Side-chain replacements in a minibinder against a methyltransferase

The target was methylated-DNA--[protein]-cysteine S-methyltransferase from Methanosarcinaceae.

Target sequence: MSTVRIDLLCQDFVKYISGRKRDFSEYDLDLSHLTEFEQMVLNETREIPYGETITYSELAKRIKKPRASQAVGKVLSKNPYPIVIPCHRVVSKSGLGGFGGGFNPQKLEEKKKLIELEKNYKKDKI

Starting binder sequence: QSIRLTPIIHEVLRYMTEFVLAIERPDIEELERWGRELSSILNDMIAAGGPTRRTRRRFRRLLREIRAEQ

Computed backbone of the complex, before any changes:
């Protein structure tokens, strides 16, 4: 089992905060304790490009479970690896949806922060 | 080429997520300084085999400094 490279992980997060595009694709995540459906949701979430968002309904369609958008939301509310699995890029049609298992204002502001961080740096790096 | 995440890395990612969420308007010099302190805390946590009272205290202090300087 490979050791974790903390210096690399820290550098990636610092780059992310500073506005550099990071997709965290180098991290091999252990999802084996999750159901097949949960793994499908989280793995598909990893495919959402930096600076983009999709709806829960669209994610459900992408995993070939088009009527499962609420179940998708429940899986993402329990995401064990925030940022590395970018659940903040999945929003509701009418707004942000939830974040970190909640809809309270602090959690929604955190989600909005991550979305805007990615959009602003995309605009700044033409 | 993939970096395999172990159980200790769940705690590392939790700390890193809180760090990211605490930073509102990063100044480059401050971000680099805070990032170095975070890296030091996380390396100590790895060496200890998990979070300790000292690494938790250092991380809370780091978050307080970030919030106070913004």
């Amino acid at each position: 089992m490979s050791t974790v490279r903390i210096d690399l992980l820290c550098q990636d997060f610092v780059k992310y905060i500073s506005g550099r595009k990071r997709d965290f694709s180098e991290y091999d995540l252990d999802l084996s304790h999750l159901t097949e459906f949960e793994q499908m949701v989280l793995n598909e979430t990893r495919e959402i490009p930096y600076g983009e968002t999709i709806t829960y309904s669209e994610l459900a369609k992408r995993i070939k479970k088009p009527r499962a958008s609420q179940a998708v939301g429940k899986v993402l509310s329990k995401n064990p690896y925030p940022i590395v699995i970018p659940c903040h890029r999945v929003v509701s049609k009418s707004g942000l949806g939830g974040f970190g298992g909640g809809f309270n204002p602090q959690k929604l502001e955190e989600k909005k922060k991550l979305i805007e961080l990615e959009k602003n740096y995309k605009k700044d790096k033409i | 080429q993939s970096i395999r995440l172990t159980p200790i890395i769940h705690e590392v990612l939790r700390y890193m997520t809180e760090f990211v969420l605490a930073i509102e308007r990063p100044d480059i010099e401050e971000l680099e300084r805070w990032g170095r302190e975070l890296s030091s805390i996380l390396n100590d946590m790895i060496a200890a085999g998990g979070p300790t009272r000292r690494t938790r205290r250092r991380f809370r202090r780091l978050l307080r400094e970030i919030r106070a300087e913004q």

All structures and binding outcomes here were computed rather than measured, and experiments might disagree.

Design 1. Carrying Ile3→Arg and Thr17→Ile, the binder was about unchanged in predicted binding from the baseline, the best design so far and initially the starting sequence. In the binder's strand, Ile3 had made backbone hydrogen bonds with target Glu26 and Asp28 and rested against target Tyr27; arginine held no lasting contact. In the first helix, Ile17 kept target Pro82 and added Ile83, possibly offsetting that loss. Neither replacement was kept.

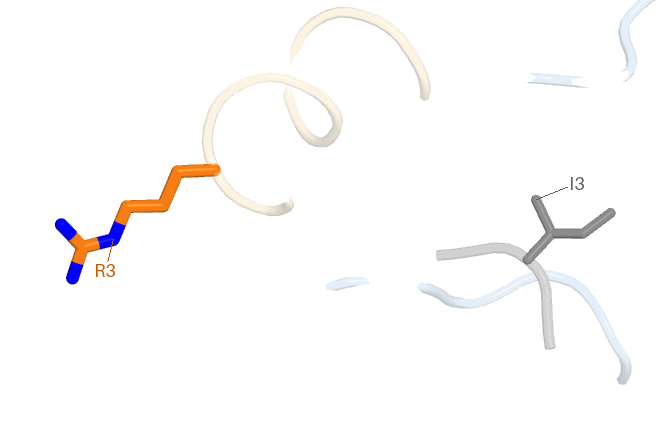
Ile3→Arg, with the old binder overlaid on the new pose, the old side chain gray and the new orange; target residues, blue elsewhere, are too distant to draw. Only one of the repeated predictions is pictured each time, with dashes for its possible hydrogen bonds; the description keeps to bonds found in a majority of the models.

Design 2. The predicted effect of Met16→Trp and Leu31→Phe was reduced target engagement. Met16, in the first helix, had lain against target Leu9, Cys10 and Phe13, and Leu31, in the second, against target Val14, Ile17 and Ser18. The variant could not be placed reliably, so crowding by the larger rings was only a plausible explanation.

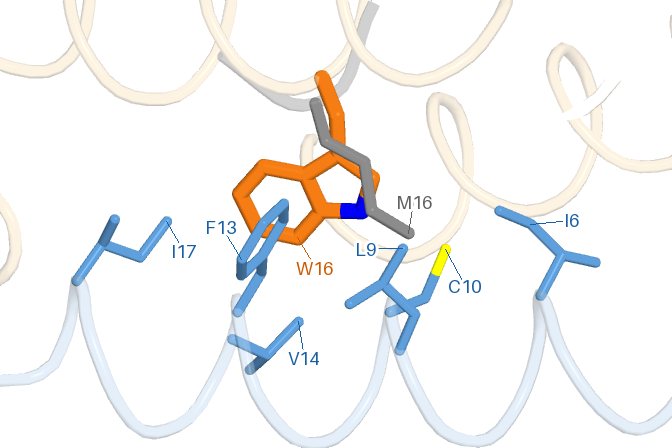
Met16→Trp with target Ile6, Leu9, Cys10, Phe13, Val14 and Ile17.

Design 3. Introduced into the binder's strand, Arg4→Met roughly conserved the predicted affinity and was not kept. The salt bridge to target Asp28 vanished with no stable contact in its place, suggesting that this charge pair contributed little in this baseline.

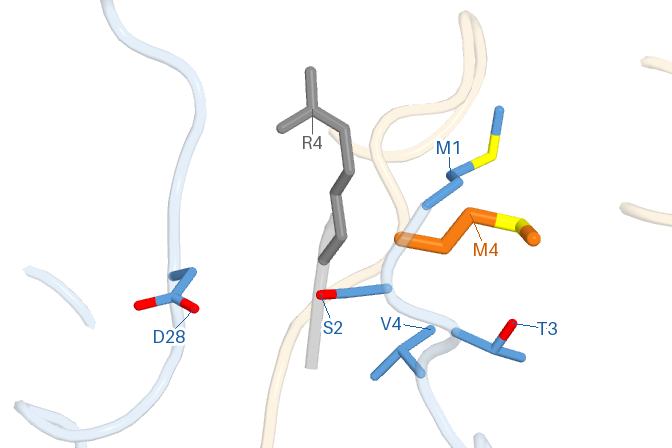
Arg4→Met with target Met1, Ser2, Thr3, Val4 and Asp28.

Design 4. Our model suggested that Ile23→Tyr scarcely affected recognition, so the baseline stood. Either loop residue touched target Ile17 and hydrogen-bonded to target Lys113 through the binder backbone, an interaction needing no particular side chain. Binder Thr17 also reached target Ile83, without evident benefit.

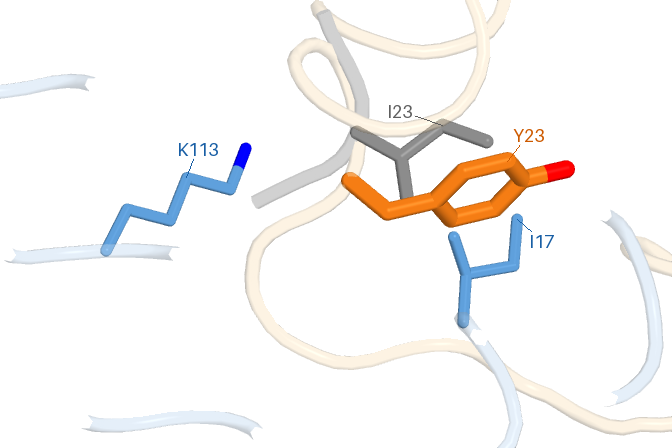
Ile23→Tyr with target Ile17 and Lys113.

Design 5. Carrying Gly35→Met, the binder was essentially unchanged in predicted binding, and glycine stayed. This second-helix position had only grazed target Val14, whereas methionine settled against both Cys10 and Val14. However, binder Leu31 lost target Ser18 and binder Leu38 lost target Cys10, so the added bulk may merely have redistributed the packing.

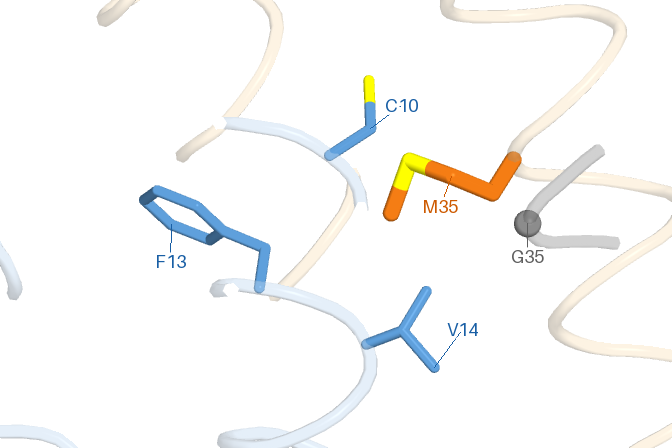
Gly35→Met with target Cys10, Phe13 and Val14.

Design 6. With Ile3→Arg and Glu30→Arg, modelled target engagement was comparable to the baseline, which was retained. This time Arg3 preserved the backbone bonds to target Glu26 and Asp28, though not the contact with Tyr27, so strand pairing apparently did not require isoleucine. Binder position 30, in the second helix, had no persistent target partner with either charge.

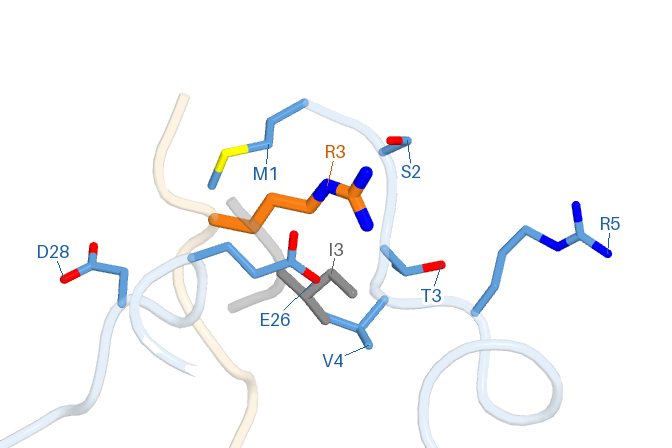
Ile3→Arg with target Met1 through Arg5, Glu26 and Asp28.

Design 7. Introduced together, Val20→Arg and Leu38→Pro severely compromised the predicted affinity. Binder Val20 had occupied a hydrophobic patch of target Phe13, Tyr16, Ile17 and Ile83, while binder Leu38 had met target Cys10. No dependable pose emerged. Burying a charge is costly and proline disrupts helices, so either replacement could have been responsible.

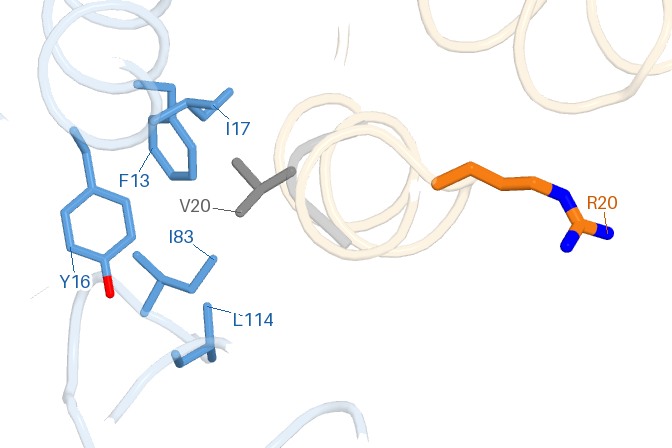
Val20→Arg, overlaid on the earlier design's pose, with target Phe13, Tyr16, Ile17, Ile83 and Leu114.

Design 8. Our model suggested that Leu13→Arg with Leu38→Phe greatly hindered recognition. In the first helix, Leu13 had leaned on target Tyr81 and Val84, and the variant's placement was uncertain. Arginine probably suited that nonpolar surface poorly, although a bulky ring near target Cys10 might also have interfered.

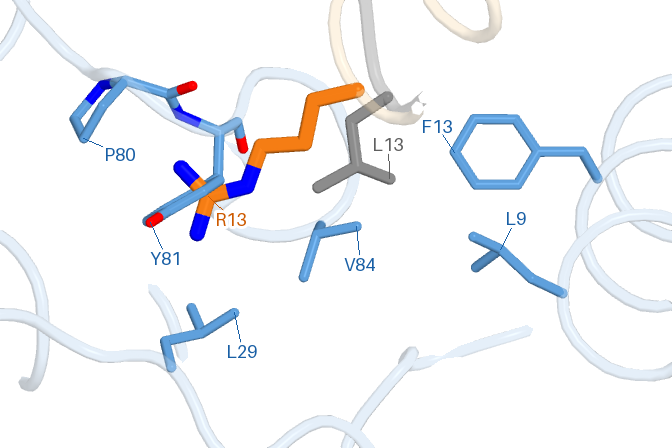
Leu13→Arg, overlaid on the earlier design's pose, with target Leu9, Phe13, Leu29, Pro80, Tyr81 and Val84.

Design 9. Carrying Leu31→Met and Leu38→Lys, the binder was impaired in predicted binding. Met31 retained only target Ile17, and Lys38 just brushed target Cys10 and Val14. Binder Ile9 gained target Ile6, but binder Val12 and Leu42 lost it, and binder Phe19 left target Ile17. Hydrophobic packing seemed to have loosened along both helices.

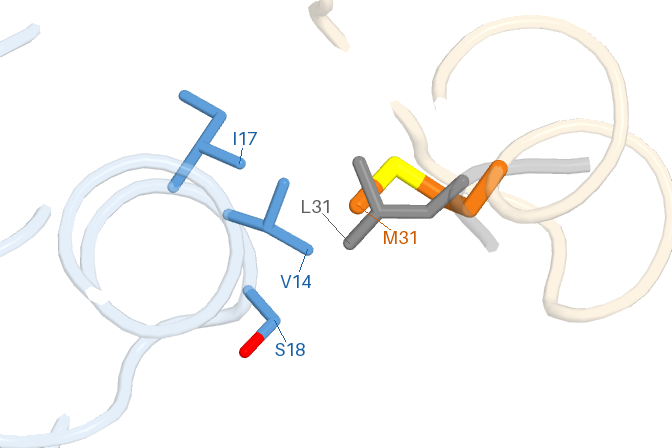
Leu31→Met with target Val14, Ile17 and Ser18.

Design 10. The predicted effect of Met16→Leu was improved target engagement, and this design became the baseline. Leucine touched the same target residues, Leu9, Cys10 and Phe13. Elsewhere, binder Gln1 gained contact with target Tyr27 and a backbone bond to Asp28, while binder Phe19 lost target Ile17. Being branched and less flexible than methionine, leucine may have fitted more snugly, though the unchanged local partners did not establish why it helped.

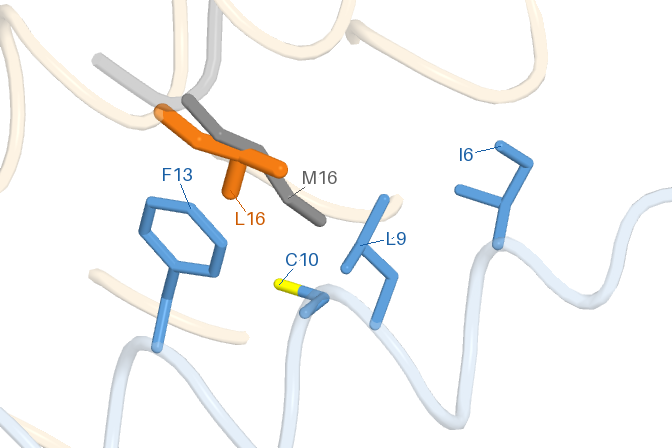
Met16→Leu with target Ile6, Leu9, Cys10 and Phe13.

Design 11. Introduced into this baseline, Leu16→Phe and Ile46→Met lowered the predicted affinity. Phe16 kept leucine's partners, and position 46, in the second helix, stayed on target Ile6. Binder Ile3 and Leu5 gained contacts while Gln1 and Val12 lost some. As in design 2, an aromatic residue at 16 may have been too large, but neither design tested it alone.

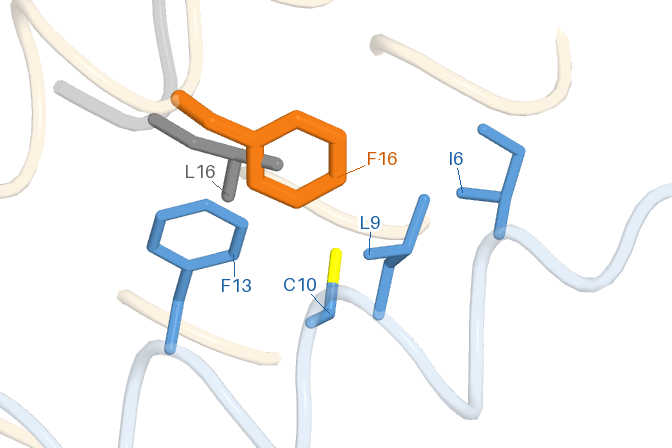
Leu16→Phe with target Ile6, Leu9, Cys10 and Phe13.

Design 12. Our model suggested that Gln1→Arg with Leu31→Trp strongly hindered recognition. At the binder's tip, Gln1 had contacted target Leu8, Tyr27 and Asp28, whereas arginine only skimmed target Glu26. Trp31 held target Ile17 but lost Val14 and Ser18. Every replacement of Leu31 had accompanied a decline, hinting that leucine's shape suited this site, although each came with another change.

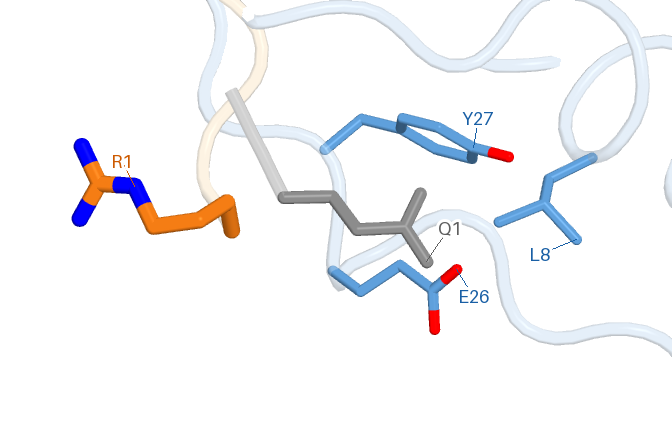
Gln1→Arg with target Leu8, Glu26 and Tyr27.

Design 13. Carrying Arg4→Ser and Ile46→Gln, the binder improved in predicted binding, and both replacements entered the baseline. Arg4 had by then only grazed target Asp30; serine lay against target Met1. Gln46 stayed on target Ile6. Binder Gln1 lost target Tyr27 and Asp28, and binder Leu5 lost target Tyr81, so the contacts did not readily explain the gain.

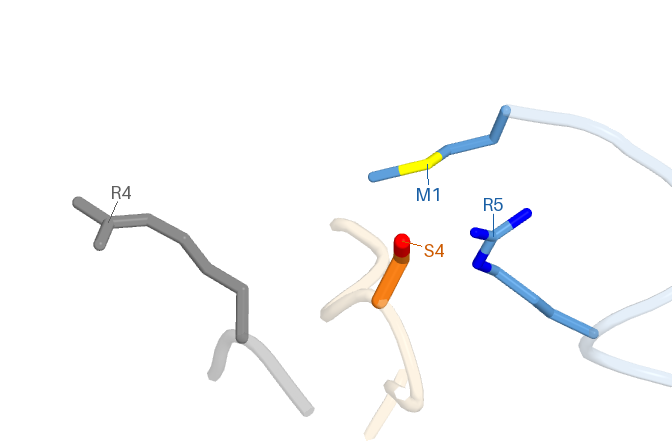
Arg4→Ser, with the old binder overlaid on the new pose, beside target Met1 and Arg5.

Design 14. The predicted effect of His10→Trp was reduced target engagement. In the first helix, histidine had touched target Tyr81; tryptophan also reached Leu9, Phe13, Leu29 and Val84. However, the binder shifted: its Leu13 lost target Tyr81, its Leu16 lost target Leu9 and Cys10, and its Arg14 approached the like-charged target Lys107. The large ring apparently gained contacts at its neighbours' expense.

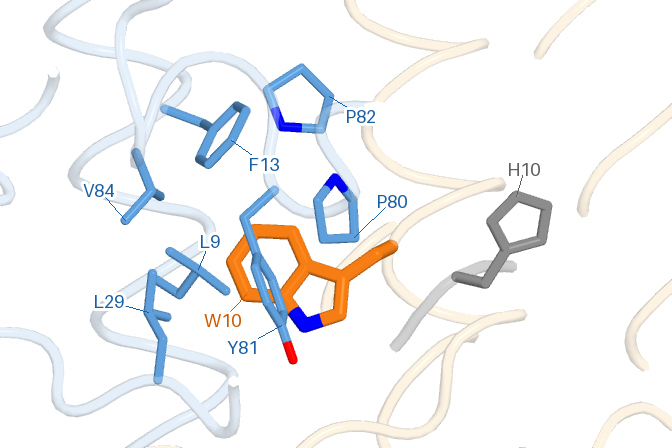
His10→Trp, with the old binder overlaid on the new pose, among target residues including Leu9, Phe13, Leu29, Tyr81 and Val84.

Design 15. Introduced together, Ser4→Arg and Ile8→Asp improved the predicted affinity, and both were carried forward. The restored Arg4 formed salt bridges with target Asp28 and Asp30, and the backbone of binder Leu5 gained hydrogen bonds to both and to target Tyr81. Some contacts of binder Phe19, Val20 and Leu31 lapsed. Position 8, in the first helix, had no stable target contact before or after. Closer strand pairing could explain the gain, but arginine alone could not be credited, especially given designs 3 and 13.

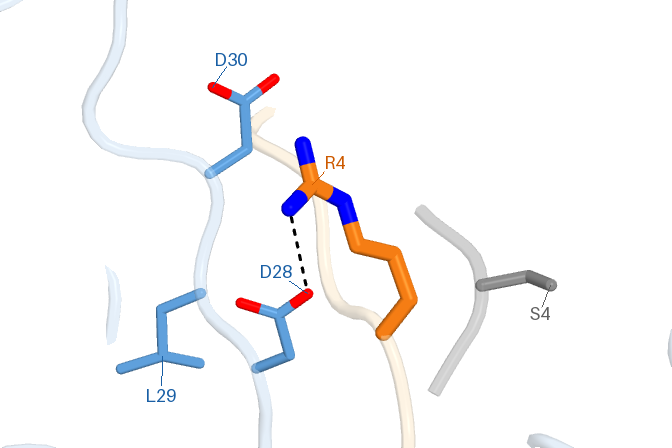
Ser4→Arg, with the old binder overlaid on the new pose, beside target Asp28, Leu29 and Asp30.

Design 16. Our model suggested that Ser2→Gln left recognition much the same, and it was not kept. This loop serine had barely reached target Glu26 and Asp28; glutamine hydrogen-bonded to the former's backbone and rested on the latter. Binder Leu5 and Asp8 gained contacts, while binder Arg4 lost packing against target Asp30. The new polar bonds may have done little more than replace bonds to water.

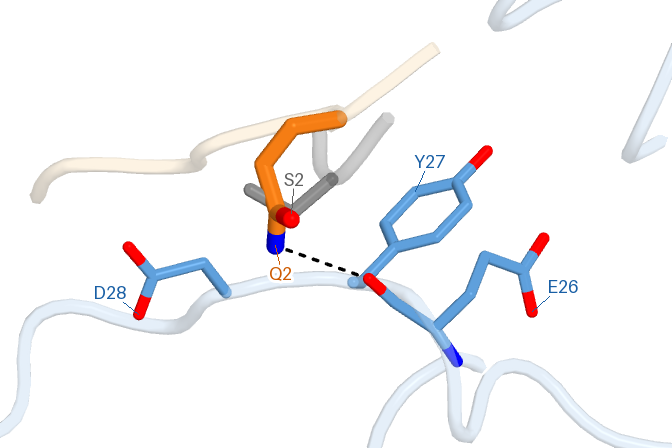
Ser2→Gln with target Glu26, Tyr27 and Asp28.

Design 15 was the best overall. It differed from the start by Ile8→Asp, Met16→Leu and Ile46→Gln, and was predicted to bind far better, with a confidently modelled interface.

Final binder sequence: QSIRLTPDIHEVLRYLTEFVLAIERPDIEELERWGRELSSILNDMQAAGGPTRRTRRRFRRLLREIRAEQ

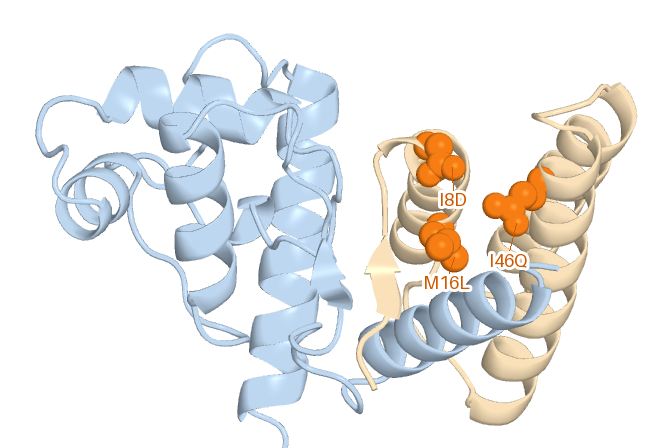
The final complex, with the target pale blue, the binder pale orange and side chains differing from the start as orange spheres.

The predictions favored a binder with medium-sized aliphatic side chains at the centre of the interface: Leu13 on target Phe13, Tyr81 and Pro82; Leu16 on target Leu9, Cys10 and Phe13; Val20 on target Phe13, Tyr16, Ile17 and Ile83; and Leu31 on target Val14 and Ile17. Only Leu16 was shown to help by a lone replacement.

Beside this core, the favored binder paired the backbone of residues 3 to 5 with target Glu26, Asp28 and Asp30. It also placed Arg4 by those aspartates, Gln46 on target Ile6 and Asp8 without a steady partner, though their separate contributions remained unresolved. The predictions argued against tryptophan at binder position 10 and, less certainly because the replacements came in pairs, against arginine at 13 or 20, aromatic rings at 16 or 31, and proline, lysine or phenylalanine at 38. Extra contacts from a larger side chain were not enough to improve predicted binding.